# Nanobody design against a Caudoviricetes minor tail protein

## The starting design and its site

The starting design is a 126-residue nanobody that meets its target, a minor tail protein from Caudoviricetes, with all three CDR loops.

Target sequence: MDERDYRWQKTDAADEGWRQLESIPAPALVVDAMGVEFFKASTDPAEEQYFDVTNMDDPRHMSPVWQTKAPYDYLAEPSDA

Starting nanobody: QVQLVESGGGPVEAGGSLRLSCAASGRTFIIAAMAWFRQAPGKEREFLSVLRPLSGSTSIADSVKGRFTMSRDPAKITVYLQMNGLKPEDTAVYYCAAIGVKNYLGLRDPNGYDDWGQGTQVTVSS

A model of the two together, with the target as the first chain:
């Protein structure tokens, strides 16, 4: 069965890609339209916000505006906590 | 929370194989990754492997690479550790653990894992 885990959410594909990225809460695990996985660590643009997690042992800062393609699926902590 | 139940441990002869299972239940929707650790008497918990349930991607500790393989059941929140070529040095309690997104950048650190199973004993005789 190809049911997505109900914990995964999707950004609004009608928004521009950079707005979709901005809309993702932090922390979150993110997957782009091409299957690229990355981690959003912060909503503050003055910080290192995004990390390439392809190598689970060596996360590296990345710039998803240039390196990924909207829309995005993401996993974040439930807001009820 | 998340409840984790390991099974499949026991005695085994050197050179033998075991397959450990870990079934998750409860608030499983918060799980970003699941991992196996082990702890031998008098030692710290040792990272063995980690798997992201959605993608199935894994990382294996160098100390067991080529002998241990982590996998998952795509139909349920269950992960496995296949252990081949077992040695007496592999004798330990084996633990399953689950981590959420908050600590995701520390997958090898046992202190980052929120939920743990009770452990299953593996004893390798020579």
């Amino acid at each position: 069965m190809d049911e997505r885990d109900y914990r995964w959410q999707k950004t609004d594909a009608a928004d521009e890609g950079w707005r979709q990225l901005e809309s993702i809460p932090a922390p979150a695990l993110v997957v782009d339209a091409m299957g690229v996985e990355f981690f959003k660590a912060s909503t503050d643009p003055a910080e290192e916000q995004y990390f390439d997690v392809t190598n689970m042992d060596d996360p590296r800062h990345m710039s998803p505006v240039w390196q990924t393609k909207a829309p995005y699926d993401y996993l974040a902590e439930p807001s009820d906590a | 929370q998340v409840q984790l139940v390991e099974s499949g441990g026991g005695p085994v002869e050197a050179g033998g194989s075991l397959r450990l299972s870990c079934a998750a239940s409860g608030r499983t929707f918060i799980i970003a990754a699941m991992a196996w650790f082990r702890q031998a008497p008098g030692k710290e918990r040792e990272f063995l492997s980690v798997l992201r349930p959605l993608s199935g991607s894994t990382s294996i500790a160098d100390s067991v690479k080529g002998r241990f393989t982590m996998s998952r059941d795509p139909a349920k929140i269950t992960v496995y550790l296949q252990m081949n070529g077992l040695k007496p040095e592999d004798t330990a309690v084996y633990y399953c653990a689950a981590i959420g997104v908050k600590n995701y950048l520390g997958l090898r650190d046992p202190n980052g894992y929120d939920d743990w199973g009770q452990g299953t004993q593996v004893t390798v005789s020579s």

Numbering runs sequentially along each chain, with no antibody scheme applied. All structures here, and every gain, loss or tie, are computational estimates rather than measurements.

In CDR1, F29 lies against target Y6, R7 and P78, and I30 also meets P78. In CDR2, R52 forms a salt bridge with target E37 and a hydrogen bond to the backbone of target V53, while L54 touches target W8. CDR3 sets V101, Y104 and L105 on a largely hydrophobic surface that includes target L29, F39, F51 and L75. Further along, binder L107 covers target M56, and binder R108 pairs with target D57.

Each candidate is made from the running best and compared with it.

## CDR1 and CDR2 around target R7 and E37

The first candidate, F29D+Y104I, is predicted to stabilize the complex and becomes the running best. Binder D29 gives up the ring's contacts with target Y6 and P78 for a salt bridge with target R7. The smaller I104 keeps only target F39, while binder L54 gains target L29, V30 and V31. Either mutation could be responsible.

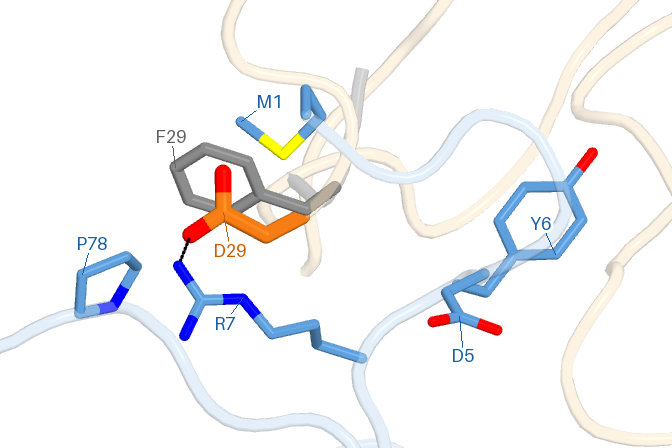
F29D near target Y6, R7 and P78, with the old side chain gray, the new one orange and target residues blue. These views use one predicted model apiece and draw its polar contacts as dashes; some don't hold up in repeat predictions, and the text doesn't count them.

V50K+S55K is predicted to destabilize the complex greatly. V50 had rested on target M56 and S55 had hydrogen-bonded to target E37, but the mutant cannot be placed reliably. Two long, charged side chains may be hard to fit where small ones sat, even with an acid nearby.

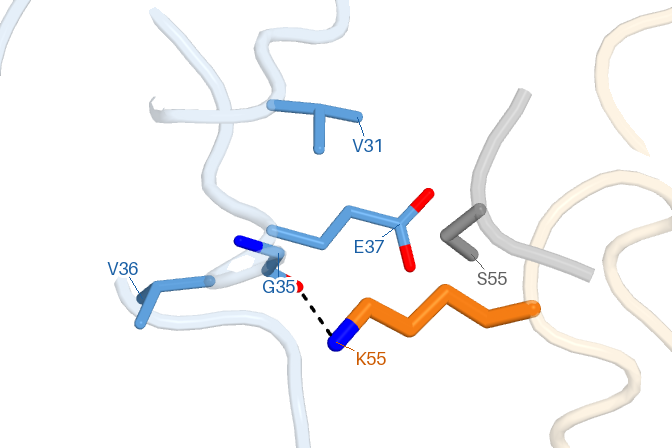
S55K beside target V31, G35, V36 and E37.

With V50N+L54H, predicted stability is essentially unchanged, and the running best stays. N50 only grazes target M56. H54 retains target W8 but loses the rest of leucine's patch, including target V31 and D73, and the nanobody settles differently. The contacts do not explain why these losses cost so little.

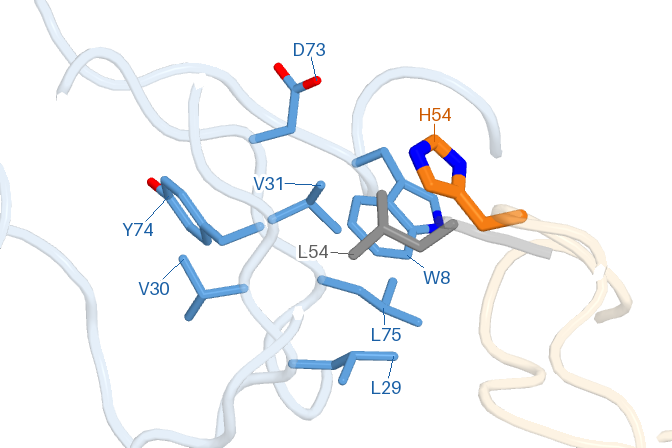
L54H among target W8, L29, V31 and D73.

D29H+R52W+R108K is predicted to destabilize the complex. It alters the binder's salt-bridge partners for target R7, E37 and D57 all at once, and no dependable arrangement emerges. Tryptophan cannot replace arginine's charge at position 52, a plausible cause that this triple mutant does not isolate.

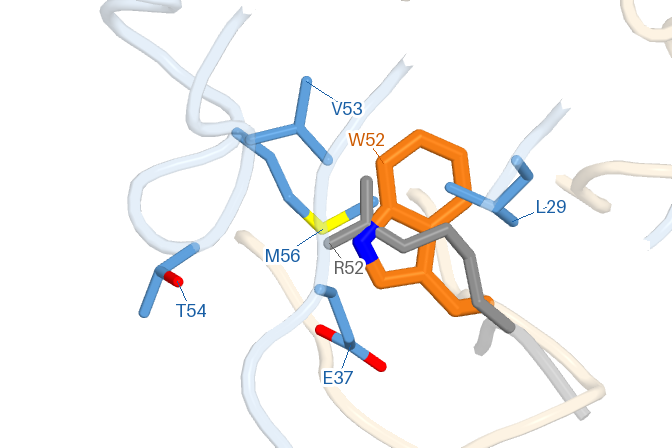
R52W near target L29, E37, V53 and M56.

D29S+L107Y leaves the predicted stability about where it was and is not kept. S29 still touches target R7, without the salt bridge. Y107 stays on target M56 and adds a hydrogen bond to target D57. The two changes may offset each other, or neither may matter much.

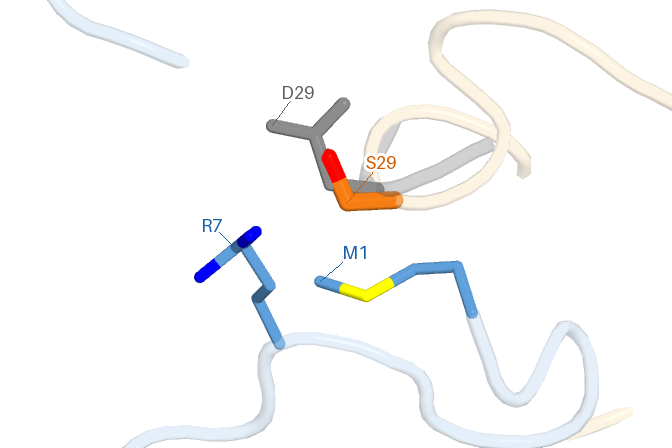
D29S beside target M1 and R7.

## CDR3 and the target's M56–D57 loop

I99L+L107M is predicted to stabilize the complex, making it the new running best. Position 99 has no lasting contact with the target before or after. M107 covers target M56 as leucine did, and binder I104 picks up target L29. Flexible methionine may fit slightly differently, but the contacts offer little explanation.

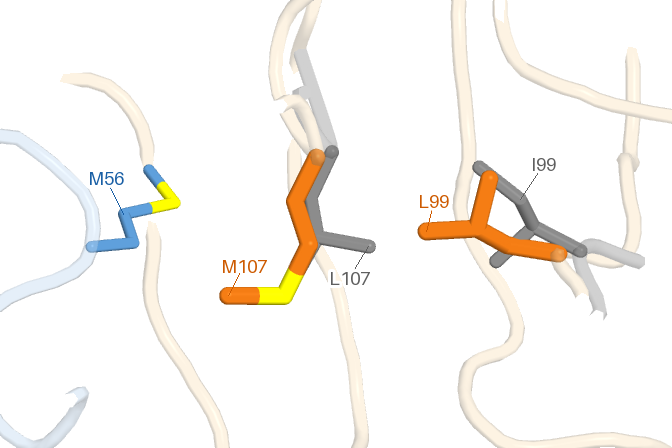
L107M and I99L, shown with target M56.

A further predicted stabilization comes with M107I+R108K+G112Y, and all three are carried forward. I107 maintains the hydrophobic contact with target M56. K108 preserves the salt bridge to target D57, though it loses arginine's contact with M56. Position 112 makes no consistent contact as either residue, so any effect of tyrosine is probably indirect, perhaps through loop shape.

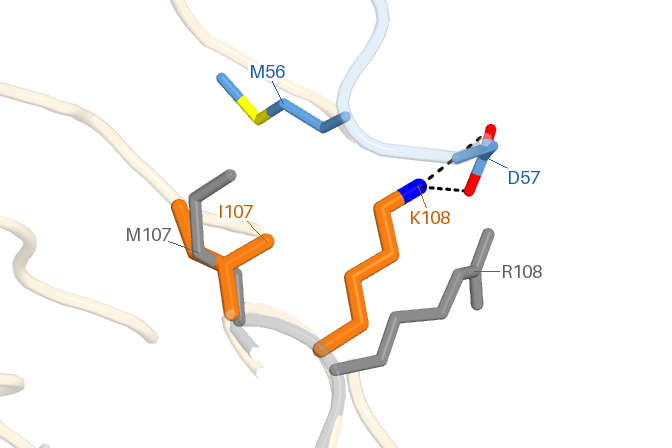
R108K and M107I beside target M56 and D57.

K102S+K108Y, in turn, is predicted to destabilize the complex severely. S102 settles against target P27, which lysine only brushed. Y108 lies against target M56 and D57 but cannot form the salt bridge, and binder S57 loses its hydrogen bond to target E37. The missing charge at 108 is a likely cause, although both lysines go together.

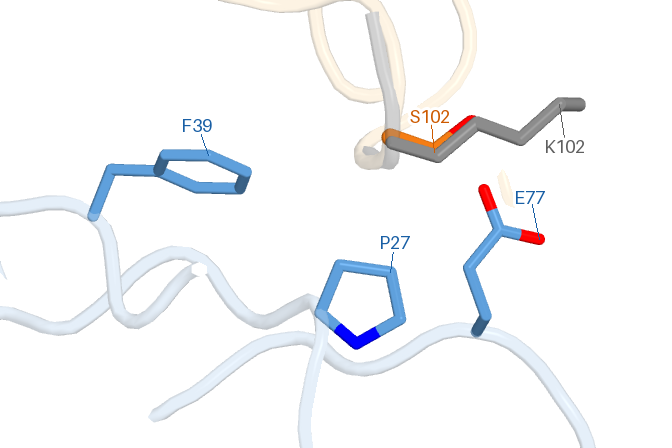
K102S near target P27, F39 and E77.

## The surface around target W8 and L75

For I30D+V101F, the prediction is a destabilized complex. D30 abandons target P78 and scarcely reaches target L75. F101 adds target L29 and A76 but loses target F39, and the nanobody moves, with binder L54 leaving target L29 and V30. An acid may be ill suited to the nonpolar spot at 30, or the larger ring may displace its neighbors.

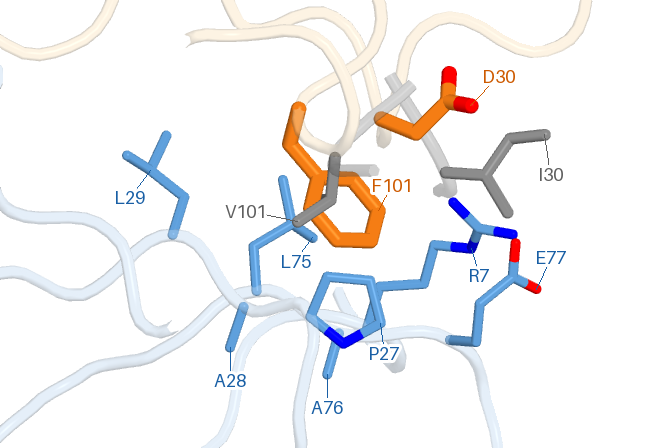
V101F and I30D near target P27, A28, L29, L75 and A76.

R52Q+L54F is predicted to destabilize the complex by a wide margin. Q52 touches only target L29, losing both the salt bridge to target E37 and the hydrogen bond to the target V53 backbone. F54 meets target W8, V31 and D73, a narrower patch than leucine's. Glutamine is polar, but it lacks arginine's charge and reach.

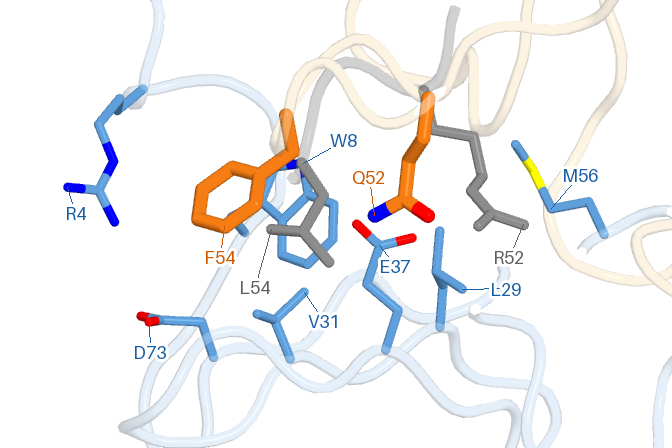
L54F and R52Q near target W8, L29, V31, E37 and D73.

I30P+L54F is predicted to stabilize the complex and takes over as the running best. P30 keeps target P78 and adds target L75, and the nanobody adjusts its position. Proline offers a nonpolar ring and may also stiffen CDR1. F54 touches the same residues as in the previous candidate, which points to R52Q as the problem there. The gain here cannot be divided between P30 and F54.

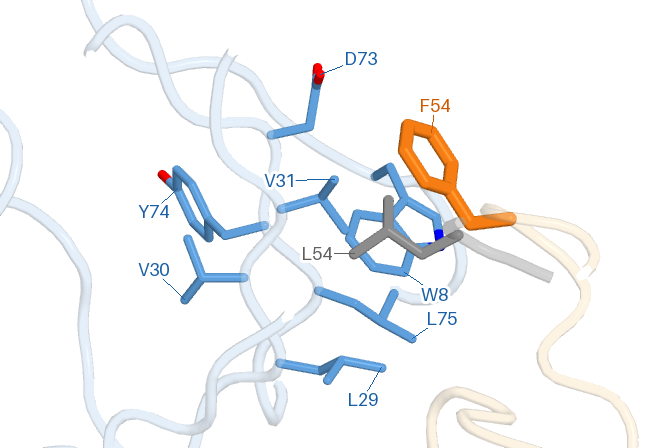
L54F against target W8, V31 and D73.

## The patches around target F39, E37 and M56

The pair I31L+L105F is predicted to destabilize the complex. Position 31 makes only marginal contact with target L75 either way, and F105 meets the same target F39, F51 and P59 as leucine. The contacts do not account for the loss, though a rigid ring may fit this patch less comfortably.

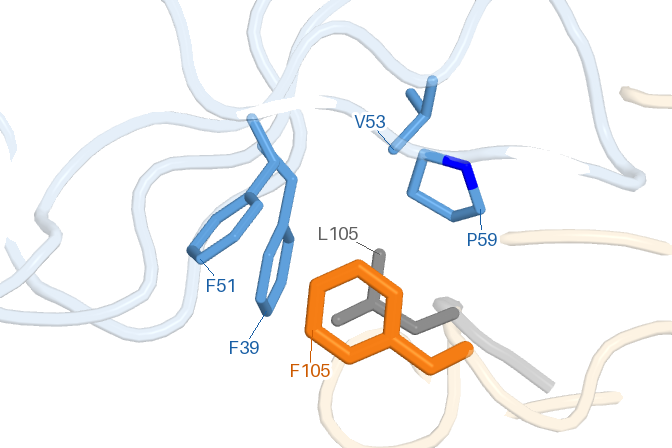
L105F among target F39, F51, V53 and P59.

A large predicted destabilization follows R52S+I104F. S52 is too short to reach target E37 or the V53 backbone and merely skims target M56. Binder S57 also loses its hydrogen bond to target E37. F104 keeps target L29 and F39 and adds V53, but that extra contact appears unable to make up for the lost polar network.

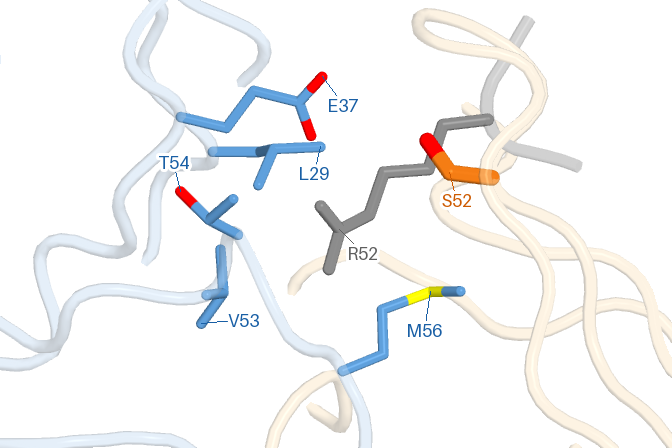
R52S near target E37, V53 and M56.

V50M+T58S is also predicted to destabilize the complex strongly. M50 presses more fully on target M56 than valine does, while position 58 remains at that residue's fringe. Meanwhile binder I104 loses target L29 and binder L105 loses target F51. The longer side chain at 50 may disturb the seating of CDR3, though T58S could contribute.

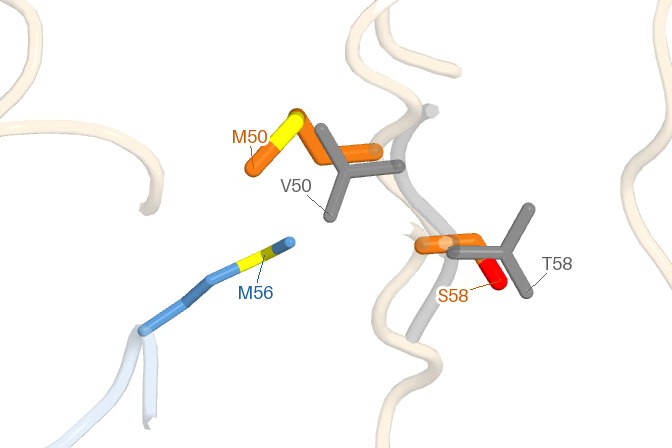
V50M and T58S beside target M56.

I104Y+L105F is predicted to destabilize the complex. The restored tyrosine keeps target F39 and trades target L29 for V53, while F105 again reproduces leucine's contacts. Binder K102 loses target P27, and binder I107 loses target M56. Two adjacent rings may crowd the loop. Both candidates carrying L105F fall short, but neither tests it alone.

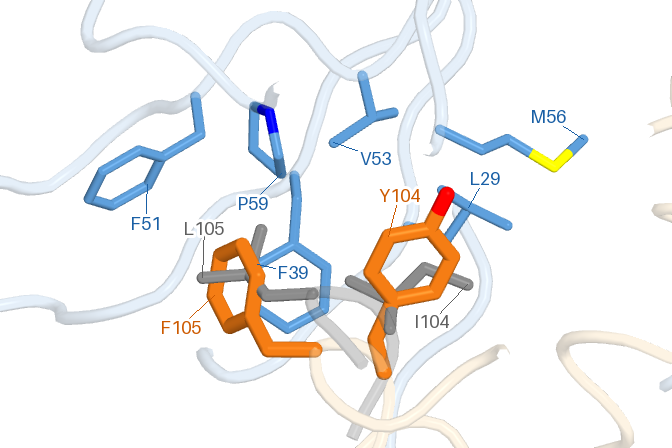
L105F and I104Y near target L29, F39, F51, V53 and P59.

G26F+R52V is predicted to destabilize the complex substantially. F26 gains only a glancing contact with target M1, where glycine had no regular partner. V52 hardly reaches target L29, E37 or M56, and its side chain can form neither of arginine's polar bonds. As with the other replacements at 52, losing those bonds is the likeliest explanation.

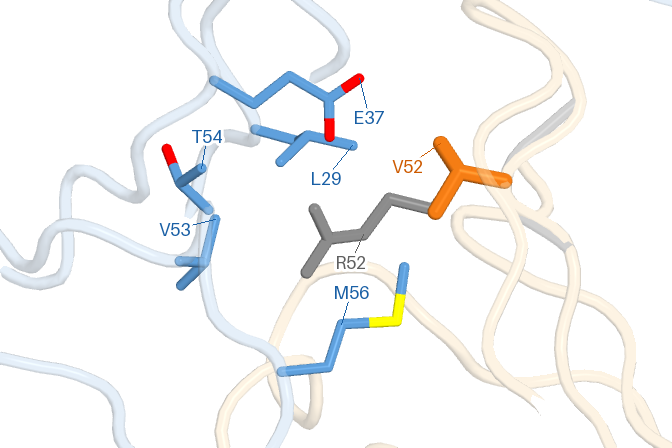
R52V near target L29, E37, V53 and M56.

## The resulting interface

The overall best design is the one completed by I30P+L54F. Relative to the start, it carries F29D+I30P+L54F+I99L+Y104I+L107I+R108K+G112Y. It is predicted to form a much more stable complex, with moderate confidence in the modelled interface.

Final nanobody: QVQLVESGGGPVEAGGSLRLSCAASGRTDPIAAMAWFRQAPGKEREFLSVLRPFSGSTSIADSVKGRFTMSRDPAKITVYLQMNGLKPEDTAVYYCAALGVKNILGIKDPNYYDDWGQGTQVTVSS

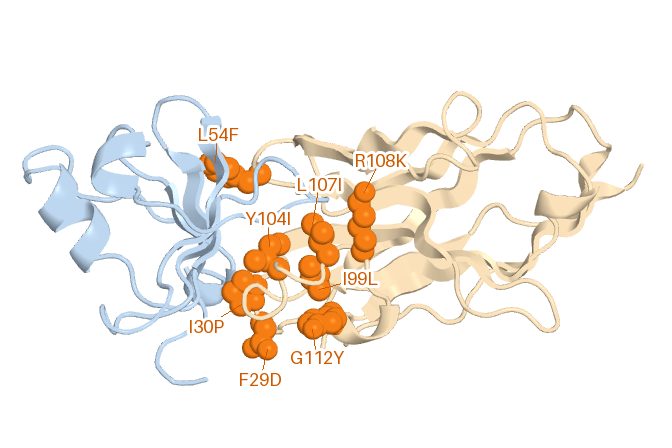
The whole final complex, with the target pale blue, the nanobody pale orange and side chains that differ from the start as orange spheres.

## What the target wants from a binder

The predictions favor two positive charges facing target acids. The clearest is binder R52, which pairs with target E37 and bonds to the target V53 backbone, while binder S55 and S57 also hydrogen-bond to E37. Every candidate replacing R52 fares worse, although each carries other mutations. At binder position 108, either lysine or arginine can pair with target D57.

In CDR3, the predictions favor aliphatic side chains: V101 on target P27, A28 and L75, I104 on target L29 and F39, L105 on target F39, F51 and P59, and I107 on target M56. Position 107 seems tolerant, since leucine, methionine and tyrosine also cover M56.

Outside CDR3, the favored combination places binder P30 on target L75 and P78, and binder F54 on target W8, V31 and D73. The backbone of binder R27 and T28 hydrogen-bonds to target Y6. The salt bridge from binder D29 to target R7 looks optional, as it is not among the final design's main contacts.

The predictions argue against removing the charge at binder position 52 or 108, placing long side chains at 50, or introducing aromatic rings at 101, 104 or 105. Lysine at 55 and aspartate at 30 are also suspect. All these cautions rest on combined mutations, so they apply less firmly to any single change.